# Side-chain swaps in a nanobody against a Bacillales immunity protein

The target is an immunity protein 35 domain-containing protein from Bacillales.

Target sequence: MKLSRERAEQLALEYVNKDRNENFKLELIGVGISRIYPKYWAATFEVRTSQGDILEGPLLILVDDDLEKAMSLEEAVESHIANRDK

Starting nanobody, numbered sequentially rather than by an antibody scheme: EVQLLESGGGEVQPGGSLRLSCAASGFTFSSYNMHWYRQAPGKQREWVSTIYASGGTYYAESVKGRFTISRDNAKNTLYLQMSSLRAEDTAVYYCARFTRGRHLKLVWGQGTLVTVKP

Every structure and outcome here is a computed prediction, with no assay behind it.

## R102L

What happens when the binder's CDR3 trades Arg102 for leucine? The swap is computed to be favorable, and this mutant becomes the incumbent, the design to beat. Leucine gives up salt bridges to target Glu75 and Glu78, but still rests against Glu75 and keeps a backbone hydrogen bond to target Tyr15. Meanwhile, binder Arg100 gains a salt bridge to target Glu56 and hydrogen bonds to the Gly57 and Pro58 backbone, which may outweigh the loss.

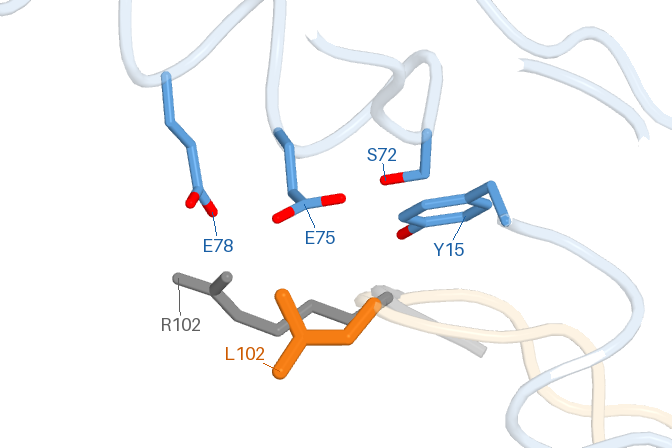
R102L, with the old side chain in gray, the new one in orange, and target Tyr15, Glu75 and Glu78 in blue. Only one of the repeated predictions is pictured each time, with dashes for its possible hydrogen bonds; the description keeps to bonds found in a majority of the models.

## F98P/L106I

Can CDR3 take proline at 98 and isoleucine at 106? The pair is computed to be strongly unfavorable. Binder Phe98 had covered target Phe24, Val47, Leu55 and Glu56, with binder Leu106 also against Phe24. The mutant cannot be placed reliably, so lost hydrophobic packing is only a plausible explanation.

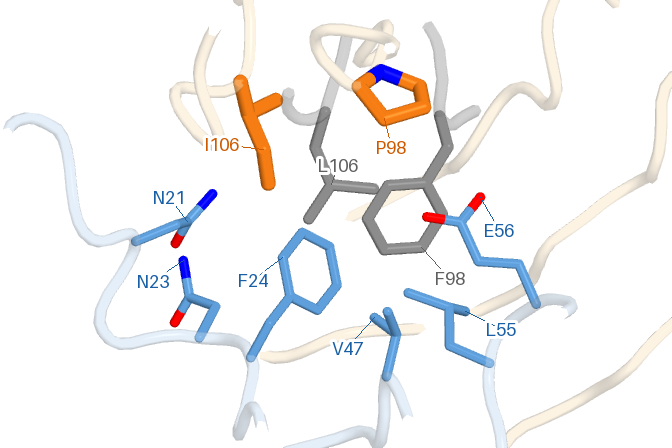
F98P/L106I near target Phe24, Val47, Leu55 and Glu56.

## Y52L/F98Y/L102F

What about leucine at 52 in CDR2, with tyrosine at 98 and phenylalanine at 102? Together they are computed to be highly unfavorable, leaving no trustworthy binding geometry. Leucine lacks the hydroxyl that binder Tyr52 offered to the backbone of target Ile54, and the other swaps add bulk at the interface. None can be blamed alone.

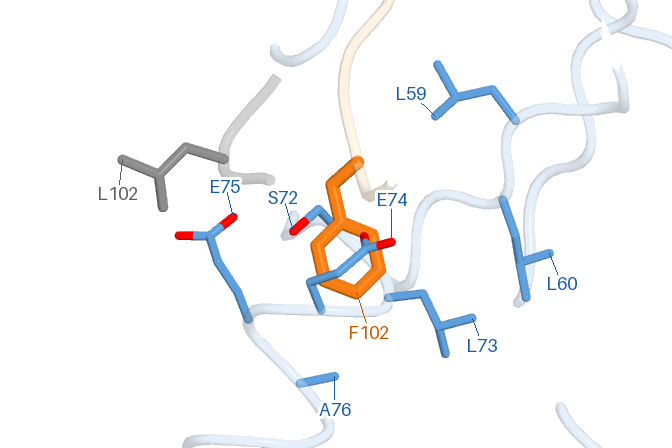
L102F, with the mutant laid onto the incumbent's pose, near target Leu59, Ser72 and Glu75.

## N33Y/Y58K/L102R

How do tyrosine at 33 in CDR1 and lysine at 58 in CDR2 fare alongside a restored Arg102? This mutant is computed to be favorable and takes over as incumbent. Tyr33 replaces a hydrogen bond to target Glu56 with packing against Leu55 and Glu56. Position 58, previously without a steady partner, forms a salt bridge to target Asp53, while Arg102 pairs with target Glu75 again. Positive charge plausibly suits these acidic residues, though the credit cannot be divided.

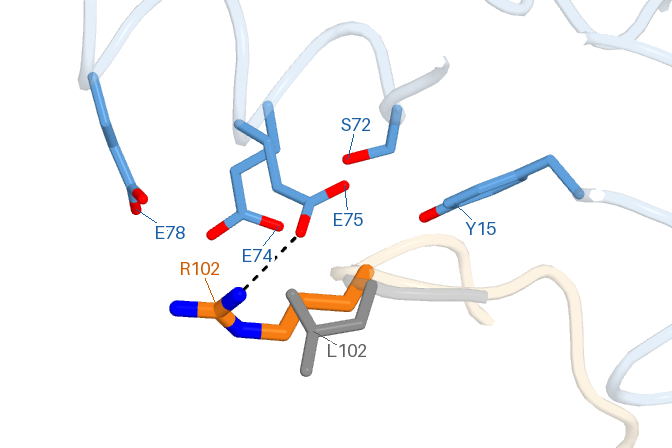
L102R beside target Tyr15, Glu74, Glu75 and Glu78.

## T99N/R102Y

What do asparagine at 99 and tyrosine at 102 do for CDR3? They are computed to be favorable, and both carry forward. Tyr102 gives up the salt bridge to target Glu75, lies against Tyr15, Lys18 and Glu75, and adds a backbone hydrogen bond to Lys18. Position 99 has no lasting target contact before or after. Elsewhere, binder His35 gains a hydrogen bond to target Glu56, while binder Tyr52 loses its bond to target Ile54.

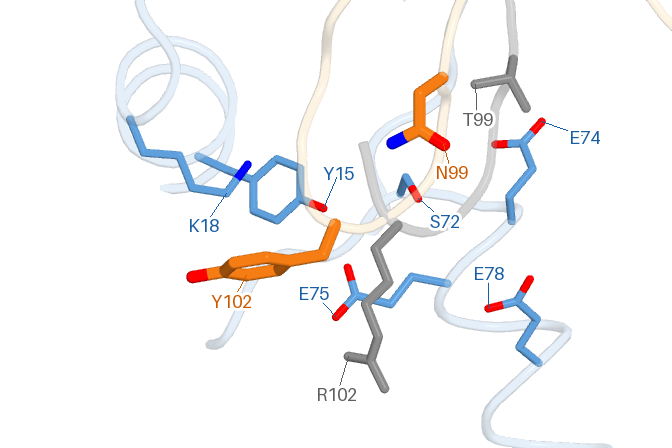
T99N/R102Y with target Tyr15, Lys18 and Glu75.

## Y33N/R100Y

Suppose binder position 33 returns to asparagine while Arg100 becomes tyrosine? The result is computed to be unfavorable. Arg100 had formed salt bridges with target Glu56 and Glu74 and hydrogen bonds to the Gly57 and Pro58 backbone. Tyr100 reaches only Glu56 and Leu59. Asn33 regains its bond to Glu56, so the likelier cost is arginine's charged network, although neither swap is isolated.

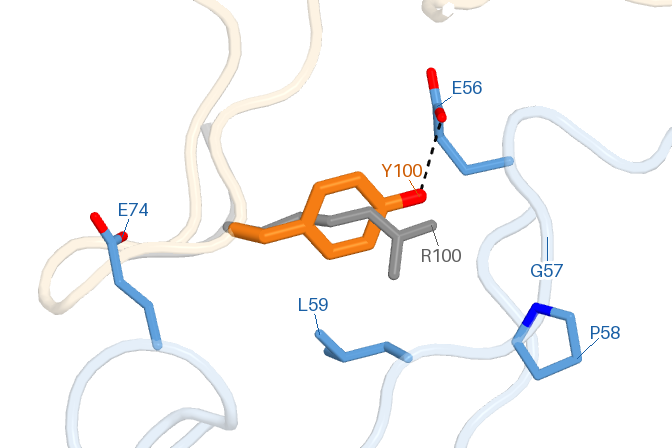
R100Y among target Glu56, Gly57, Pro58, Leu59 and Glu74.

## Y33N/Y102R/L104P

How does proline at 104 in CDR3 combine with the binder's original Asn33 and Arg102? The trio is computed to be unfavorable. Leu104 had nestled against target Tyr15, Val16 and Leu59, its backbone bonding to Asp19. Proline, which has no backbone NH to donate, keeps only Leu59. The reversions restore polar contacts with target Glu56 and Glu75, and their share in the outcome is unclear.

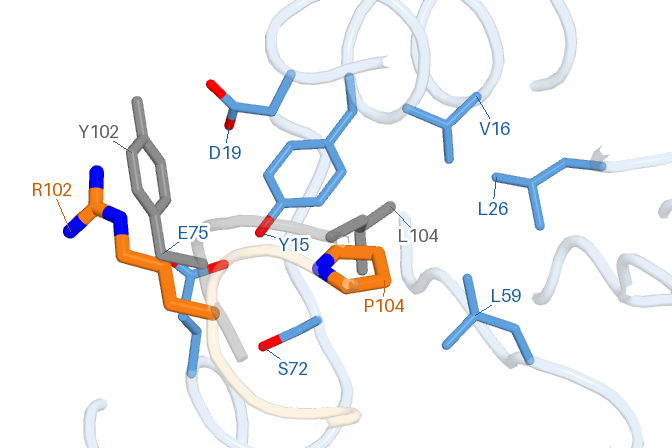
Y102R and L104P near target Tyr15, Val16, Asp19, Leu59 and Glu75.

## F98I/L104F/L106T

Can CDR3's hydrophobic residues at 98, 104 and 106 become isoleucine, phenylalanine and threonine? This is computed to be very unfavorable, and no dependable complex emerges. The original side chains covered a largely nonpolar surface including target Val16, Phe24, Val47 and Leu59. Changing their shapes together may spoil that fit.

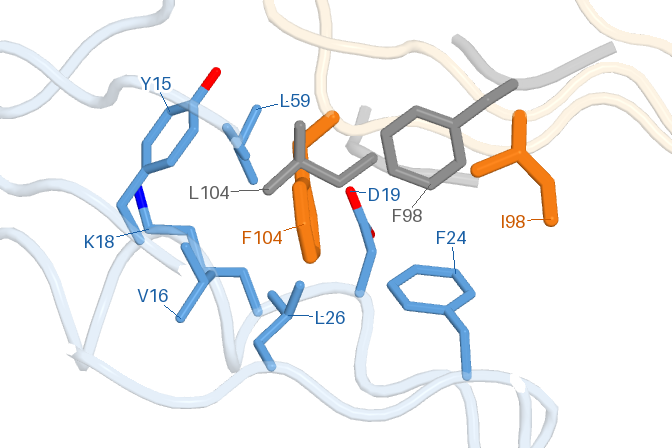
F98I and L104F with target Tyr15, Val16, Phe24 and Leu59.

## F98H

Can histidine stand in for binder Phe98? On its own, this swap is computed to be strongly unfavorable. Phenylalanine sat against target Phe24, Val47 and Glu56, whereas the mutant's placement is too uncertain to read contacts from. A smaller, more polar ring probably matches this greasy patch poorly.

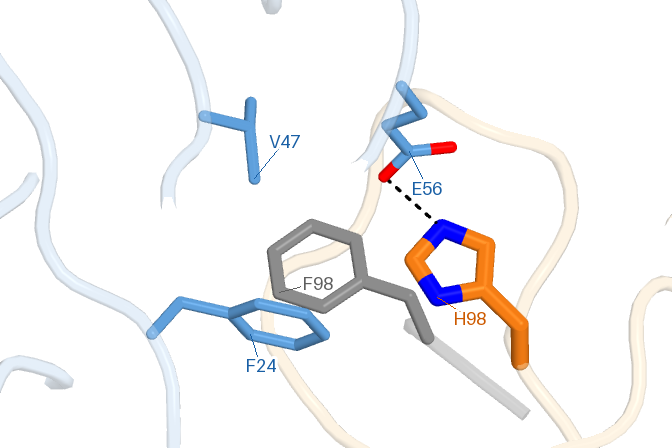
F98H beside target Phe24, Val47 and Glu56.

## Y102R

What if only binder Tyr102 goes back to arginine? The change is computed to be about neutral, so the incumbent stays. Arginine loses the packing against target Tyr15 and Lys18, but retains contact with Glu75 and a backbone bond to Lys18. Because this mutant still has Asn99, it suggests that T99N contributed to the earlier gain, in a way direct contacts do not explain.

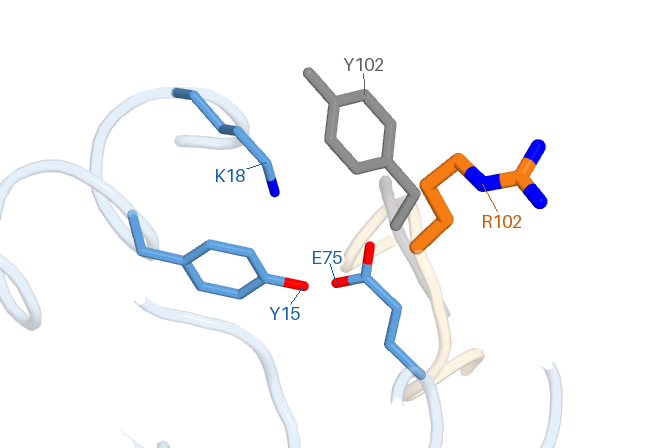
Y102R beside target Tyr15, Lys18 and Glu75.

## H103Y

How does tyrosine do in place of His103 in CDR3? It is computed to be markedly unfavorable. Histidine's hydrogen bond to target Asp19 disappears, and tyrosine merely grazes Tyr15 and Asp19. Farther away, binder His35 loses hold of target Glu56, hinting that the larger ring disturbs how the nanobody sits.

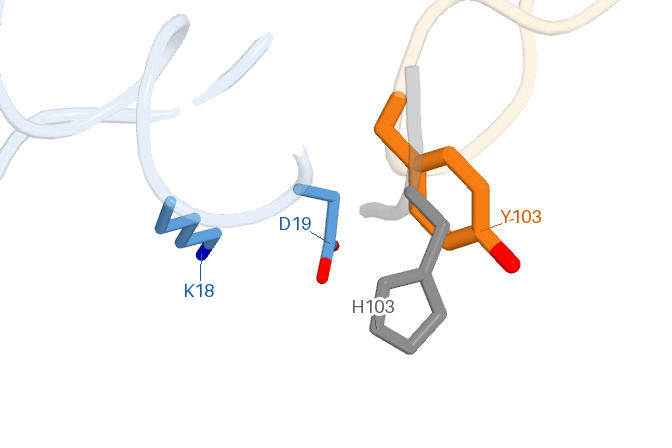
H103Y next to target Lys18 and Asp19.

## Y33F/F98I

What comes of phenylalanine at binder position 33 with isoleucine at 98? The combination is computed to be unfavorable. Phe33 leans on target Glu56 just as tyrosine did. Ile98 keeps target Phe24 and Glu56 and picks up Leu55, but no longer reaches Val47. The shorter, branched side chain may fill this patch less well, though the missing hydroxyl at 33 could also matter.

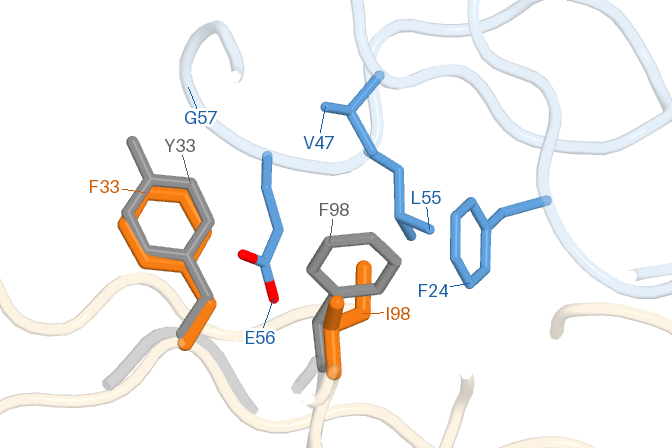
Y33F/F98I with target Phe24, Val47, Leu55 and Glu56.

## H35S

Can serine replace His35 in CDR1? Here the effect is computed to be severely unfavorable, with no convincing docked arrangement. Histidine had contacted target Leu55 and Glu56 and hydrogen bonded to the latter. Serine is also polar, but probably too short to do either job.

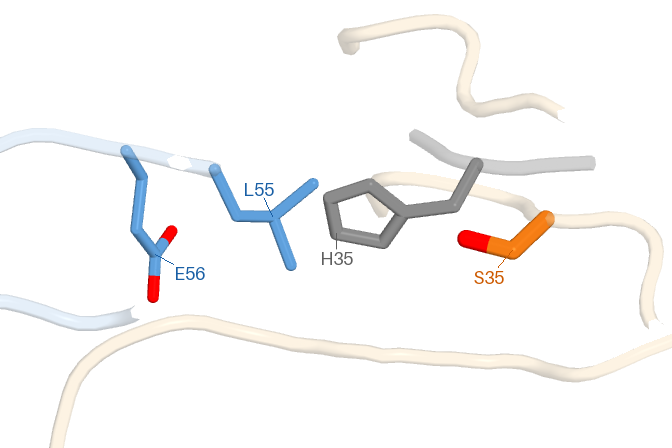
H35S near target Leu55 and Glu56.

## Y33P/F98Y

And proline at binder position 33 with tyrosine at 98? This pairing is computed to be strongly unfavorable. Tyr98 still meets target Phe24 and Val47, but Pro33 only brushes Leu55 and Glu56. The nanobody shifts, separating its His35 from target Glu56 and its Trp47 from target Asp53. Either proline's rigid backbone or the added hydroxyl at 98 could be responsible.

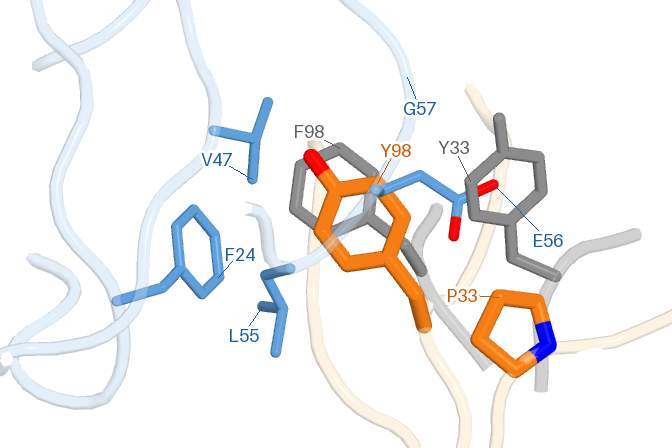
Y33P/F98Y among target Phe24, Val47, Leu55 and Glu56.

## H103R

What does arginine do at binder position 103? It is computed to make little difference, and the incumbent keeps histidine. The hydrogen bond to target Asp19 fades to a glancing contact, while binder Leu104 settles against Asp19. That bond therefore seems dispensable. Perhaps flexible arginine adapts to a space where tyrosine's rigid ring cannot.

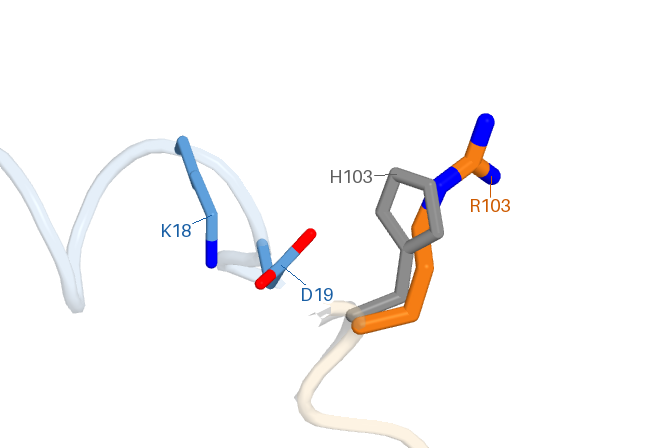
H103R next to target Lys18 and Asp19.

## Y102F

Does the hydroxyl of binder Tyr102 matter? Removing it is computed to be roughly neutral, leaving the incumbent in place. Phenylalanine loses packing against target Tyr15, but keeps the backbone bonds to Tyr15 and Lys18 and still lies along Lys18 and Glu75. This position appears to rely more on its backbone than on a particular side chain.

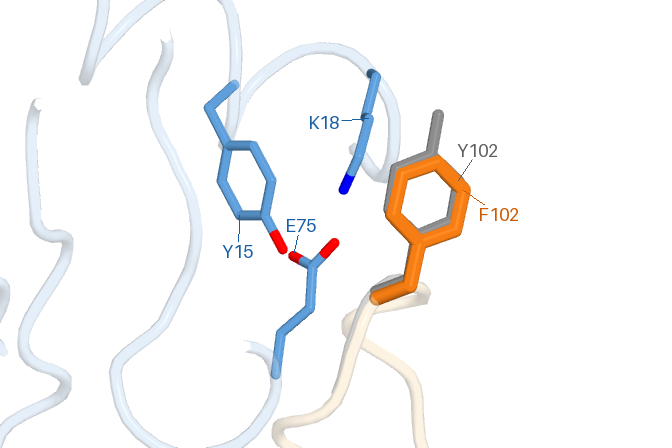
Y102F beside target Tyr15, Lys18 and Glu75.

## Y33M

Can methionine take the place of binder Tyr33? The swap is computed to be highly unfavorable. Both residues press against target Glu56, so the local contact does not explain it. However, binder His35 loses Glu56 and binder Arg100 loses its bond to target Gly57, while framework Gln44 gains one to target Glu22. Methionine may unsettle the surrounding network.

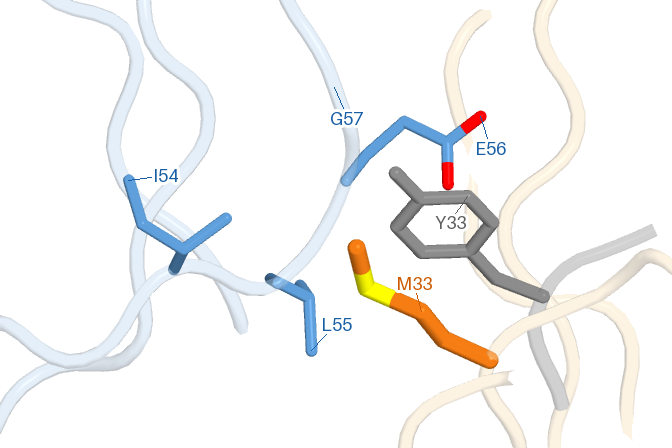
Y33M near target Ile54, Leu55, Glu56 and Gly57.

## The best design: N33Y/Y58K/T99N/R102Y

The incumbent established by T99N/R102Y is the best overall, and is computed to be far more favorable than the starting nanobody. Its interface is predicted with confidence.

Final sequence: EVQLLESGGGEVQPGGSLRLSCAASGFTFSSYYMHWYRQAPGKQREWVSTIYASGGTKYAESVKGRFTISRDNAKNTLYLQMSSLRAEDTAVYYCARFNRGYHLKLVWGQGTLVTVKP

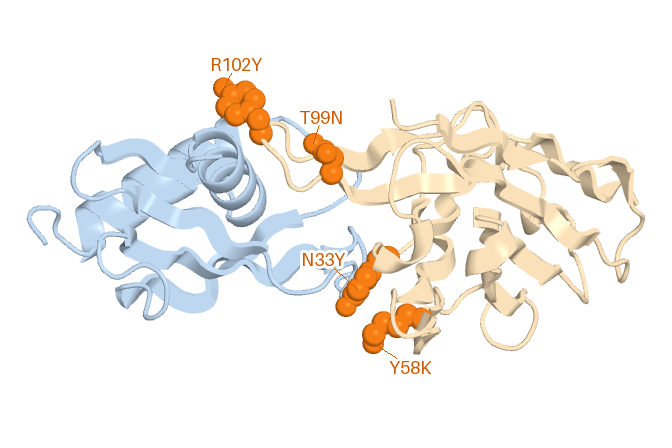
The final complex, with the target in pale blue, the binder in pale orange, and side chains that differ from the start as orange spheres.

## What this target wants

The predictions favor a hydrophobic center with polar contacts around it. Binder Phe98 covers target Phe24 and Val47, and every mutant that replaces it fares worse. Leucines at 104 and 106 extend the packing, although they are only changed alongside other swaps. The binder's framework contributes untested contacts too: Tyr37 and Trp108 meet target Asn23, and Trp47 meets target Thr49 and Asp53.

Target Glu56 is the polar hub. Around it, the favored binder residues are tyrosine at 33 for packing, histidine at 35 for a hydrogen bond, and arginine at 100, whose charge also reaches target Glu74.

There is more freedom at binder position 102, where tyrosine, phenylalanine and arginine perform alike, and at 103, which accepts histidine or arginine. Lys58 and Asn99 arrive in favorable mutants, but neither has a steady target contact in the final model.

For predicted binding, the clearest things to avoid are histidine at 98, serine at 35, methionine at 33 and tyrosine at 103, each very costly on its own. Prolines at 33, 98 and 104 also deserve caution, since they appear only in unfavorable combinations.